# Editing a nanobody against a helical site on FliJ

A tryptophan sits among the helices of the target, the flagellar FliJ protein from Clonostachys, in a site that mixes aromatic, aliphatic and charged side chains.

Target sequence: MDGINELVLRMKRIKDQQETLRSVRNGLRERRDQKYRQMEAAETAFTRVWRGQYTEAQRDSEEGREFKSAAVKSYMDVWEEIKKFDRQIAQLDEQISDEEAKQRDAQLALWDEHDQKRL

Starting nanobody: QVQLVESGGGMVQPGGSLRLSCAASGFSFNHGFMHWVRRAPGKGPEWVSTIILVFDLAYYADSVKGRFTISRDNAKNTLYLQMNSLKPEDTALYYCAKSYHFSPSDLDGARYWGQGTQVTVSS

Co-folded model of the target and the binder:
């Protein structure tokens, strides 16, 4: 009974840790998805000016080049933030996988304890 | 409905060139990303190139920089990959892909894929 009780408590701690890790990962995914929506809105806004307001001569001008350069820089800065989120999400995915392996090991150990008590 | 159809693959000797085409329909060439991805025999997918459609900006894997050029023709709704100085390690099935939320490091995020076109580089 003491060995079984210890395994049950260990499984509860592993489950609680998994829930915590998944909650943090889901928050990071939401923040990353907000950045993708920001990029999509920037695409729409750029197209409205670039295609809808500028003439071909204006696009080829110094003003046009400066406008596009600023838009690209802002867009790429958001892209760099997405890459940071992706790295953090990947690290959490690895940690969650490790906790899932611990859970499986604890389940097998609990099953072995029950078999020994049956014998 | 989004459709992507690749063509232009074939056999070529090392040092040769090919131009792949991807005929596209069903979306605006002013949003999102288009990509070239390849799968060599016995390997998983490998990112080759991405174009950010709204800005007409291109990015390349280190293994193909200076040899491959991604481009597009909006009037024909077609994406291209010009491949020069081909090497045996470029042998693969080449796919065109379209995404709105594509990371170069997350190829599973591509939303639409073509059927692929085979490129074989051998003596």
């Amino acid at each position: 009974m003491d060995g079984i009780n210890e395994l049950v408590l260990r499984m509860k701690r592993i489950k609680d840790q998994q829930e915590t890790l998944r909650s943090v990962r889901n928050g990071l995914r939401e923040r990353r998805d907000q950045k993708y929506r920001q990029m999509e809105a920037a695409e729409t806004a750029f197209t409205r000016v670039w295609r809808g307001q500028y003439t071909e001569a204006q696009r080829d001008s110094e003003e046009g080049r400066e406008f596009k350069s600023a838009a690209v820089k802002s867009y790429m800065d958001v892209w760099e933030e997405i890459k940071k989120f992706d790295r953090q999400i990947a690290q959490l995915d690895e940690q969650i996988s490790d906790e899932e392996a611990k859970q499986r090991d604890a389940q097998l150990a609990l099953w072995d304890e029950h078999d020994q008590k049956r014998l | 409905q989004v459709q992507l159809v690749e063509s232009g693959g074939g056999m070529v000797q090392p040092g040769g060139s090919l131009r792949l085409s991807c005929a596209a329909s069903g979306f605006s060439f002013n949003h999102g990303f288009m990509h070239w991805v390849r799968r060599a025999p016995g390997k998983g997918p490998e990112w080759v190139s991405t174009i950010i459609l709204v800005f007409d900006l291109a990015y390349y894997a280190d293994s193909v920089k200076g040899r491959f050029t991604i481009s597009r023709d909006n009037a024909k709704n077609t994406l291209y990959l010009q491949m020069n100085s081909l090497k045996p390690e470029d042998t693969a099935l080449y796919y065109c892909a379209k995404s709105y939320h594509f990371s170069p490091s997350d190829l599973d995020g591509a939303r639409y894929w073509g059927q692929g076109t085979q490129v074989t580089v051998s003596s």

Every structure and binding effect described here was predicted by computer, and none was measured. Numbering runs sequentially along each chain, without an antibody scheme.

At the start, that tryptophan, target W79, lay against binder F33 and P104. The binder's CDR1 loop hydrogen-bonded to target E43, CDR2 covered target F46, A71, V72 and Y75, and CDR3 reached target Y36. Each design applied edits to the best binder so far, called the parent sequence.

## Design 1: I52V, V54A, H101G

With I52V, V54A and H101G, computed binding went down sharply. Binder I52 had rested on target Y75, V54 on target E43 and F46, and H101 on target Y36. Shortening all three may have removed too much contact surface, but no reliable complex emerged. The parent sequence stayed.

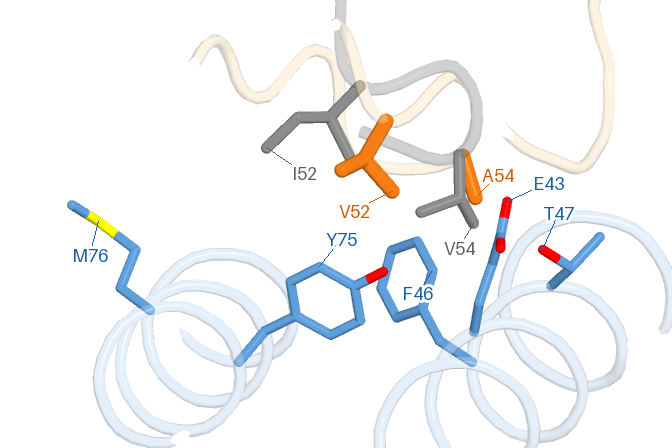
V54A and I52V near target E43, F46 and Y75, with old side chains gray, new ones orange and target residues blue. Each close-up shows one of several predicted models, with close polar atoms joined by dashes; some don't hold up in repeat predictions, and the text doesn't count them.

## Design 2: H31Y

H31Y alone sent computed binding far down. In CDR1, the histidine had hydrogen-bonded to target E43 and touched target T44. The variant could not be placed with confidence; perhaps tyrosine was too long for this polar spot.

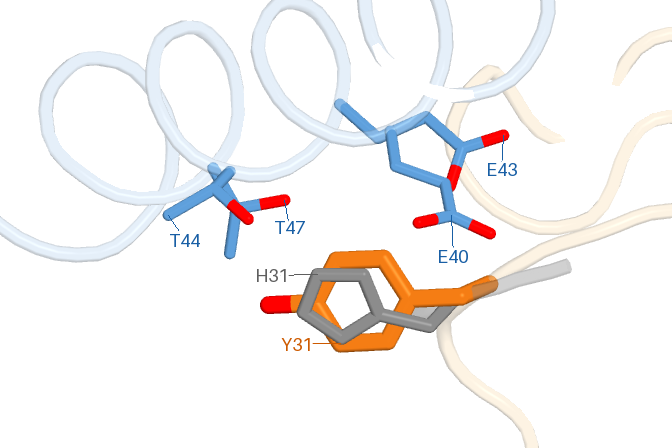
H31Y beside target E40, E43, T44 and T47.

## Design 3: I52V

I52V left computed binding about level and was not kept. The smaller CDR2 side chain still met target Y75, but the binder shifted. Its L57 reached target M76 and its F33 reached target E43, while its F55 lost a backbone hydrogen bond to target K68. Gains and losses may have cancelled.

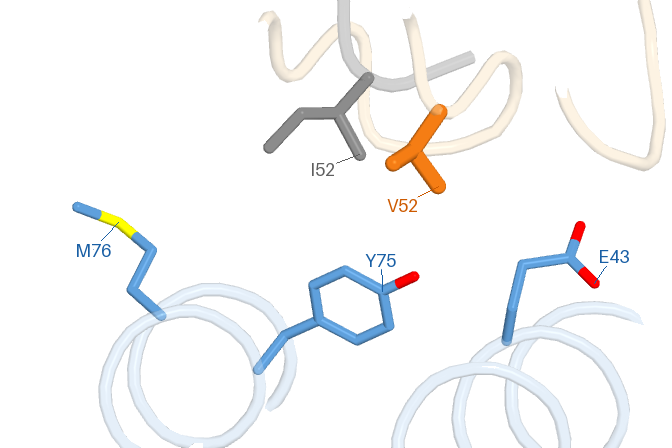
I52V with target E43, Y75 and M76.

## Design 4: V54A, F102P, S103A

V54A, F102P and S103A made computed binding go up, and this became the parent sequence. In CDR3, F102 had only grazed target Y36 and W79, whereas proline nestled against target Y36, M39, W79 and I82. Its compact nonpolar ring plausibly suited that hydrophobic patch. Binder position 103 stayed peripheral, near target D86.

Binder A54 gave up target F46, and it and binder L53 formed backbone hydrogen bonds to target R51. Binder H31 gained a hydrogen bond to target T44, and binder I52 reached target W79. No single edit could be credited.

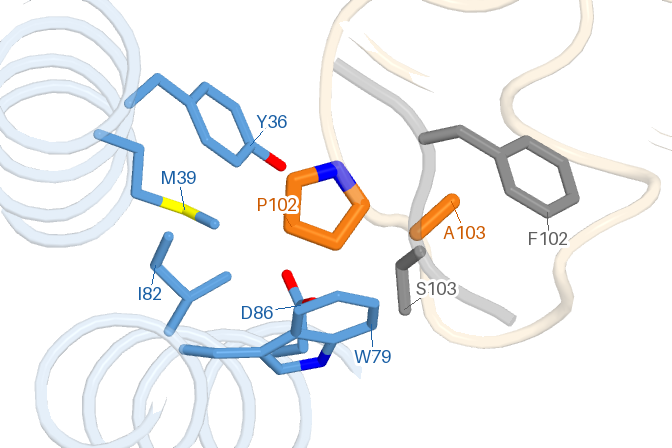
F102P and S103A among target Y36, M39, W79, I82 and D86.

## Design 5: N30R, I52V, H101G

After N30R, I52V and H101G, computed binding dropped steeply, with no dependable structure. Binder N30 had touched target T47 and hydrogen-bonded to target R51, so arginine may have brought charge repulsion. The other edits trimmed side chains facing target Y75, W79 and Y36, and could also have contributed.

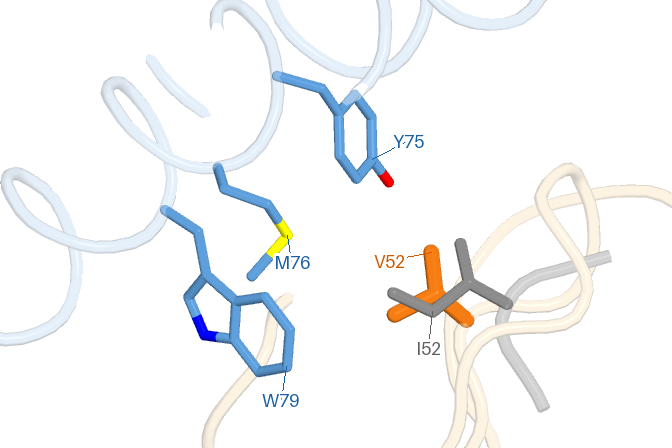
I52V near target Y75, M76 and W79.

## Design 6: N30L, G32K, F55Y

Combining N30L, G32K and F55Y took computed binding far down and left the binder's placement uncertain. Leucine could not offer a side-chain hydrogen bond to target R51. Lysine added bulk where the binder's backbone bonded to target E43, and tyrosine brought a hydroxyl to the largely nonpolar patch around target F46. Any of these might have hurt.

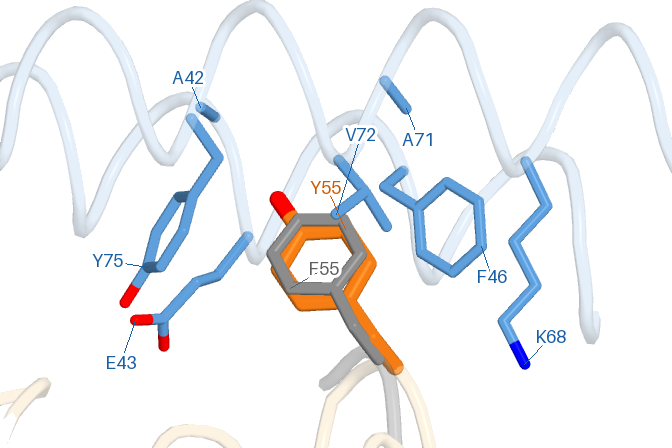
F55Y amid target F46, K68, A71, V72 and Y75.

## Design 7: A110Y

With A110Y, computed binding was essentially unchanged, and the parent sequence stayed. Neither side chain at this CDR3 position made lasting contact with the target, which probably explained the indifference.

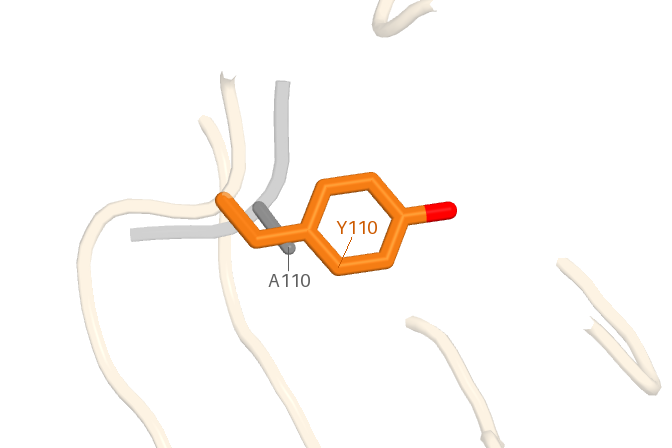
A110Y, with no target residue close enough to draw.

## Design 8: G32Y, F55M, H101I

G32Y, F55M and H101I lowered computed binding greatly. No trustworthy complex was available to apportion the loss. Tyrosine may have crowded target E43, while the other edits removed flat rings that had lain against the target's F46 patch and Y36.

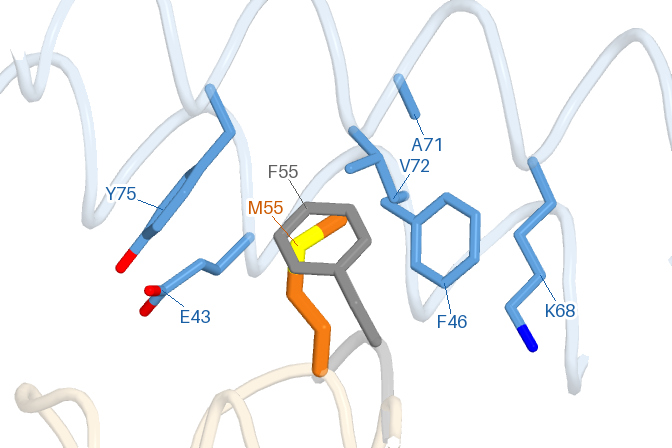
F55M near target F46, A71, V72 and Y75.

## Design 9: L57K

Under L57K, computed binding went down. The CDR2 leucine had leaned on target V72, which lysine merely brushed, suggesting that a charged side chain suited this nonpolar neighbour poorly. Binder F33 and I52 also lost target W79, and binder H31 lost its hydrogen bond to target T44.

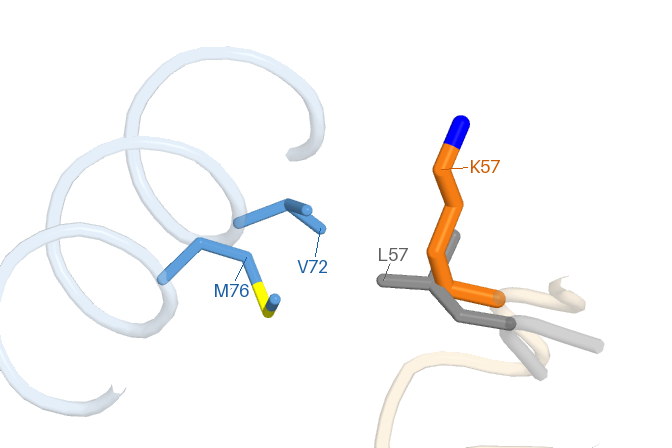
L57K beside target V72 and M76.

## Design 10: G32D

G32D by itself drove computed binding far down, and no binding geometry could be trusted. The CDR1 glycine had hydrogen-bonded through its backbone to target E43. Aspartate may have repelled that glutamate, or there may have been no room for a side chain.

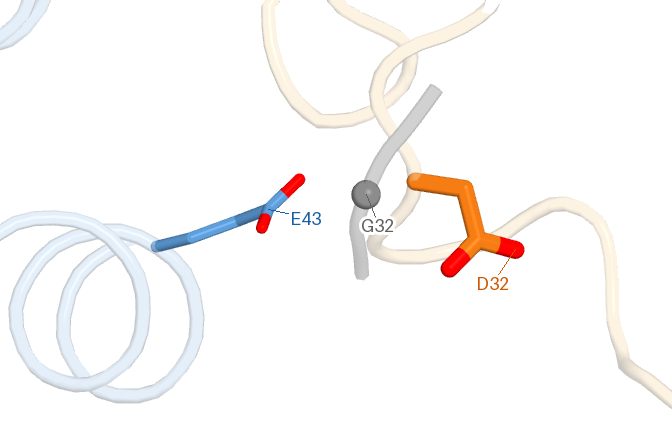
G32D next to target E43.

## Design 11: I52L, Y59I, H101N

Together, I52L, Y59I and H101N brought computed binding down heavily. Binder L52 kept target Y75 but lost target W79, as binder F33 also did. Binder I59 lacked tyrosine's contact with target M76, and binder N101 scarcely reached target Y36. Nonpolar contact appeared to have thinned across the interface.

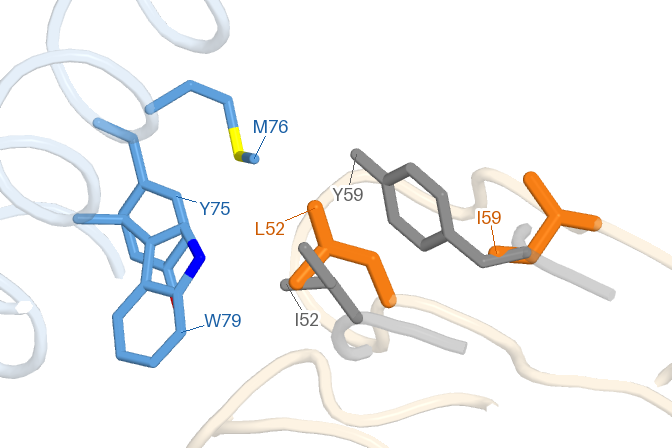
I52L and Y59I with target Y75, M76 and W79.

## Design 12: F55K, H101W, P102Q

For F55K, H101W and P102Q, computed binding fell a long way, without a credible docked structure. Lysine and glutamine put polar groups where binder F55 and P102 had covered hydrophobic patches, a likely mismatch. Tryptophan also added bulk beside target Y36.

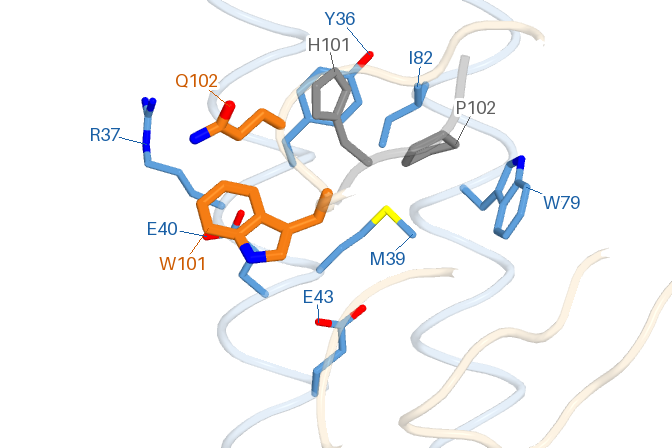
P102Q and H101W laid onto the parent's pose, near target Y36, M39, W79 and I82.

## Design 13: N30T, G32S, P102A

N30T, G32S and P102A pushed computed binding far down, leaving the complex unresolved. Though chemically modest, these edits altered residues that had hydrogen-bonded to target R51 and E43, and removed the ring beside target M39 and I82. Their effects could not be separated.

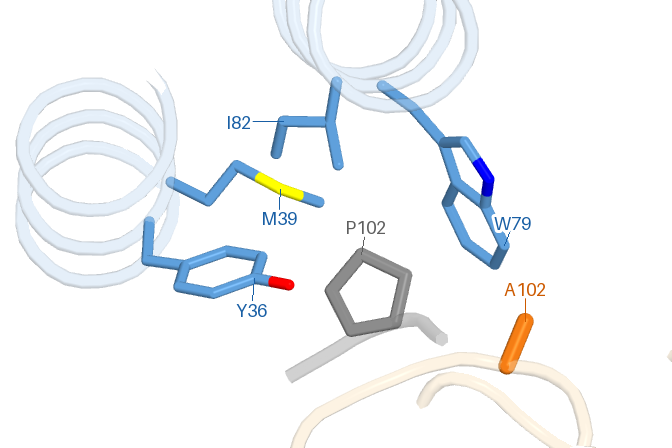
P102A laid onto the parent's pose, with target Y36, M39, W79 and I82.

## Design 14: A54T

On making A54T, computed binding went down sharply. The CDR2 threonine gained a hydrogen bond to target E43 and contact with target F46, but the backbone bond to target R51 vanished. Binder N30 also lost target T47 and R51, and binder H31 its bond to target T44. A branched side chain, like the original valine, may have seated the loops less well than alanine.

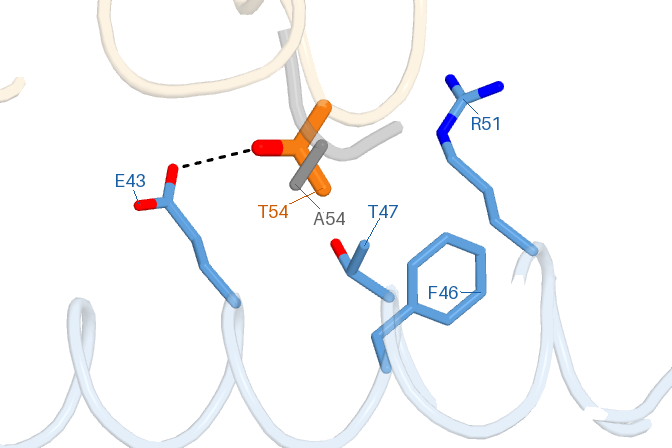
A54T among target E43, F46, T47 and R51.

## Design 15: G32A, F33W, D56Q

G32A, F33W and D56Q produced a large fall in computed binding and no reliable placement. Binder D56 had only skimmed target R51. Crowding by alanine near target E43, or by the larger ring against target W79, seemed a likelier cause, though neither was isolated.

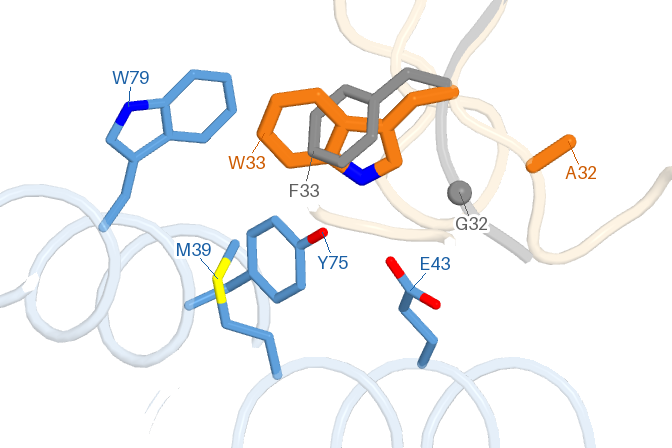
F33W and G32A laid onto the parent's pose, near target M39, E43, Y75 and W79.

## Design 16: F55I, L57Y, Y100R

With F55I, L57Y and Y100R, computed binding went far down. Binder I55 and Y57 kept their nonpolar partners, and binder R100 formed a new salt bridge with target E40. However, the binder shifted, losing hydrogen bonds from positions 30, 31 and 55 to target R51, E43 and K68, respectively. The salt bridge apparently could not compensate.

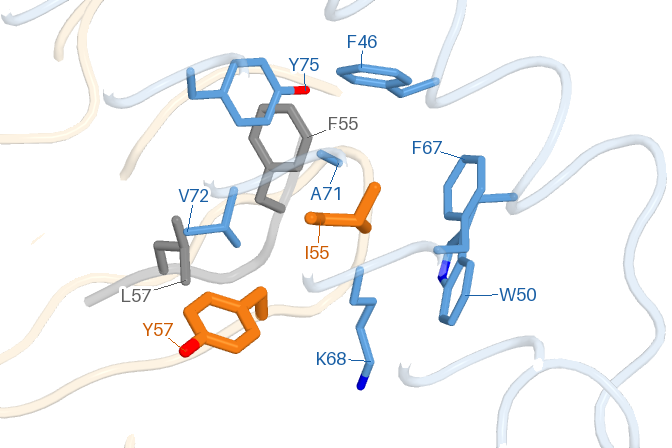
F55I and L57Y beside target F46, K68, A71, V72 and Y75.

## Design 17: H31N

H31N moved computed binding up and was carried into the parent sequence. Asparagine kept histidine's hydrogen bonds to target E43 and T44 without the ring's packing. Binder H101 also gained contact and a hydrogen bond with target E40. A smaller polar residue may have let the loops settle better, consistent with the loss seen for bulky tyrosine.

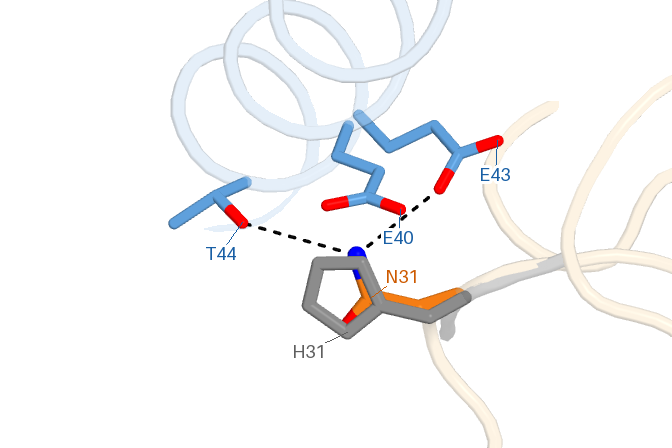
H31N with target E40, E43 and T44.

## Design 18: H101G

H101G on its own sent computed binding steeply down. Glycine lost the hydrogen bond to target E40 and most of the contact with target Y36. Binder P102 also lost target M39 and I82, and binder F33 lost target W79, suggesting that histidine had braced the surrounding interface.

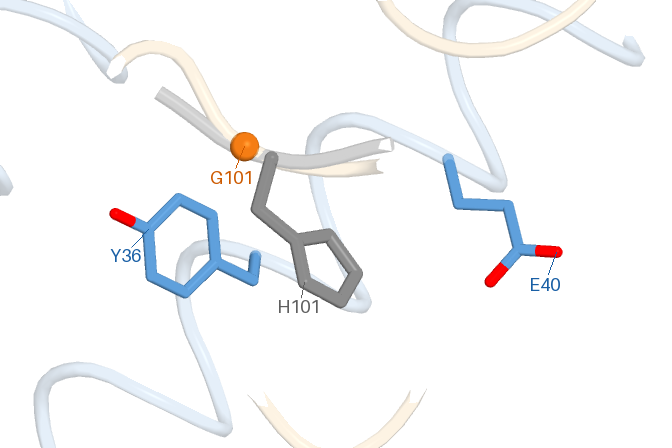
H101G beside target Y36 and E40.

## What this target wants from a binder

Design 17 was the best overall. It carried H31N, V54A, F102P and S103A, with a confidently predicted interface and computed binding far above the start.

Final sequence: QVQLVESGGGMVQPGGSLRLSCAASGFSFNNGFMHWVRRAPGKGPEWVSTIILAFDLAYYADSVKGRFTISRDNAKNTLYLQMNSLKPEDTALYYCAKSYHPAPSDLDGARYWGQGTQVTVSS

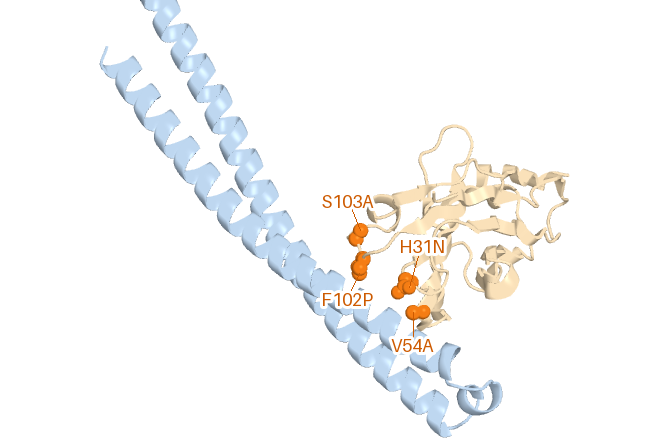
The whole final complex, with the target pale blue, the binder pale orange and side chains that differ from the start as orange spheres.

The predictions favored compact polar residues in CDR1: asparagine at 30 against target T47 and R51, asparagine at 31 against target E43 and T44, and glycine at 32 for backbone bonding to target E43. In CDR2, they favored a small alanine at 54 and nonpolar side chains at 52, 55 and 57, over target F46, A71, V72 and Y75. In CDR3, the preferred arrangement had histidine at 101 spanning target Y36 and E40, and proline at 102 joining binder F33 around target W79. Support for N30, F33, F55 and P102 came only from contacts and combined edits.

The predictions argued against tyrosine at binder position 31, threonine at 54 and lysine at 57. Every design that replaced binder G32 or H101 had far lower computed binding, and added polar contacts did not pay when established CDR1 hydrogen bonds were lost.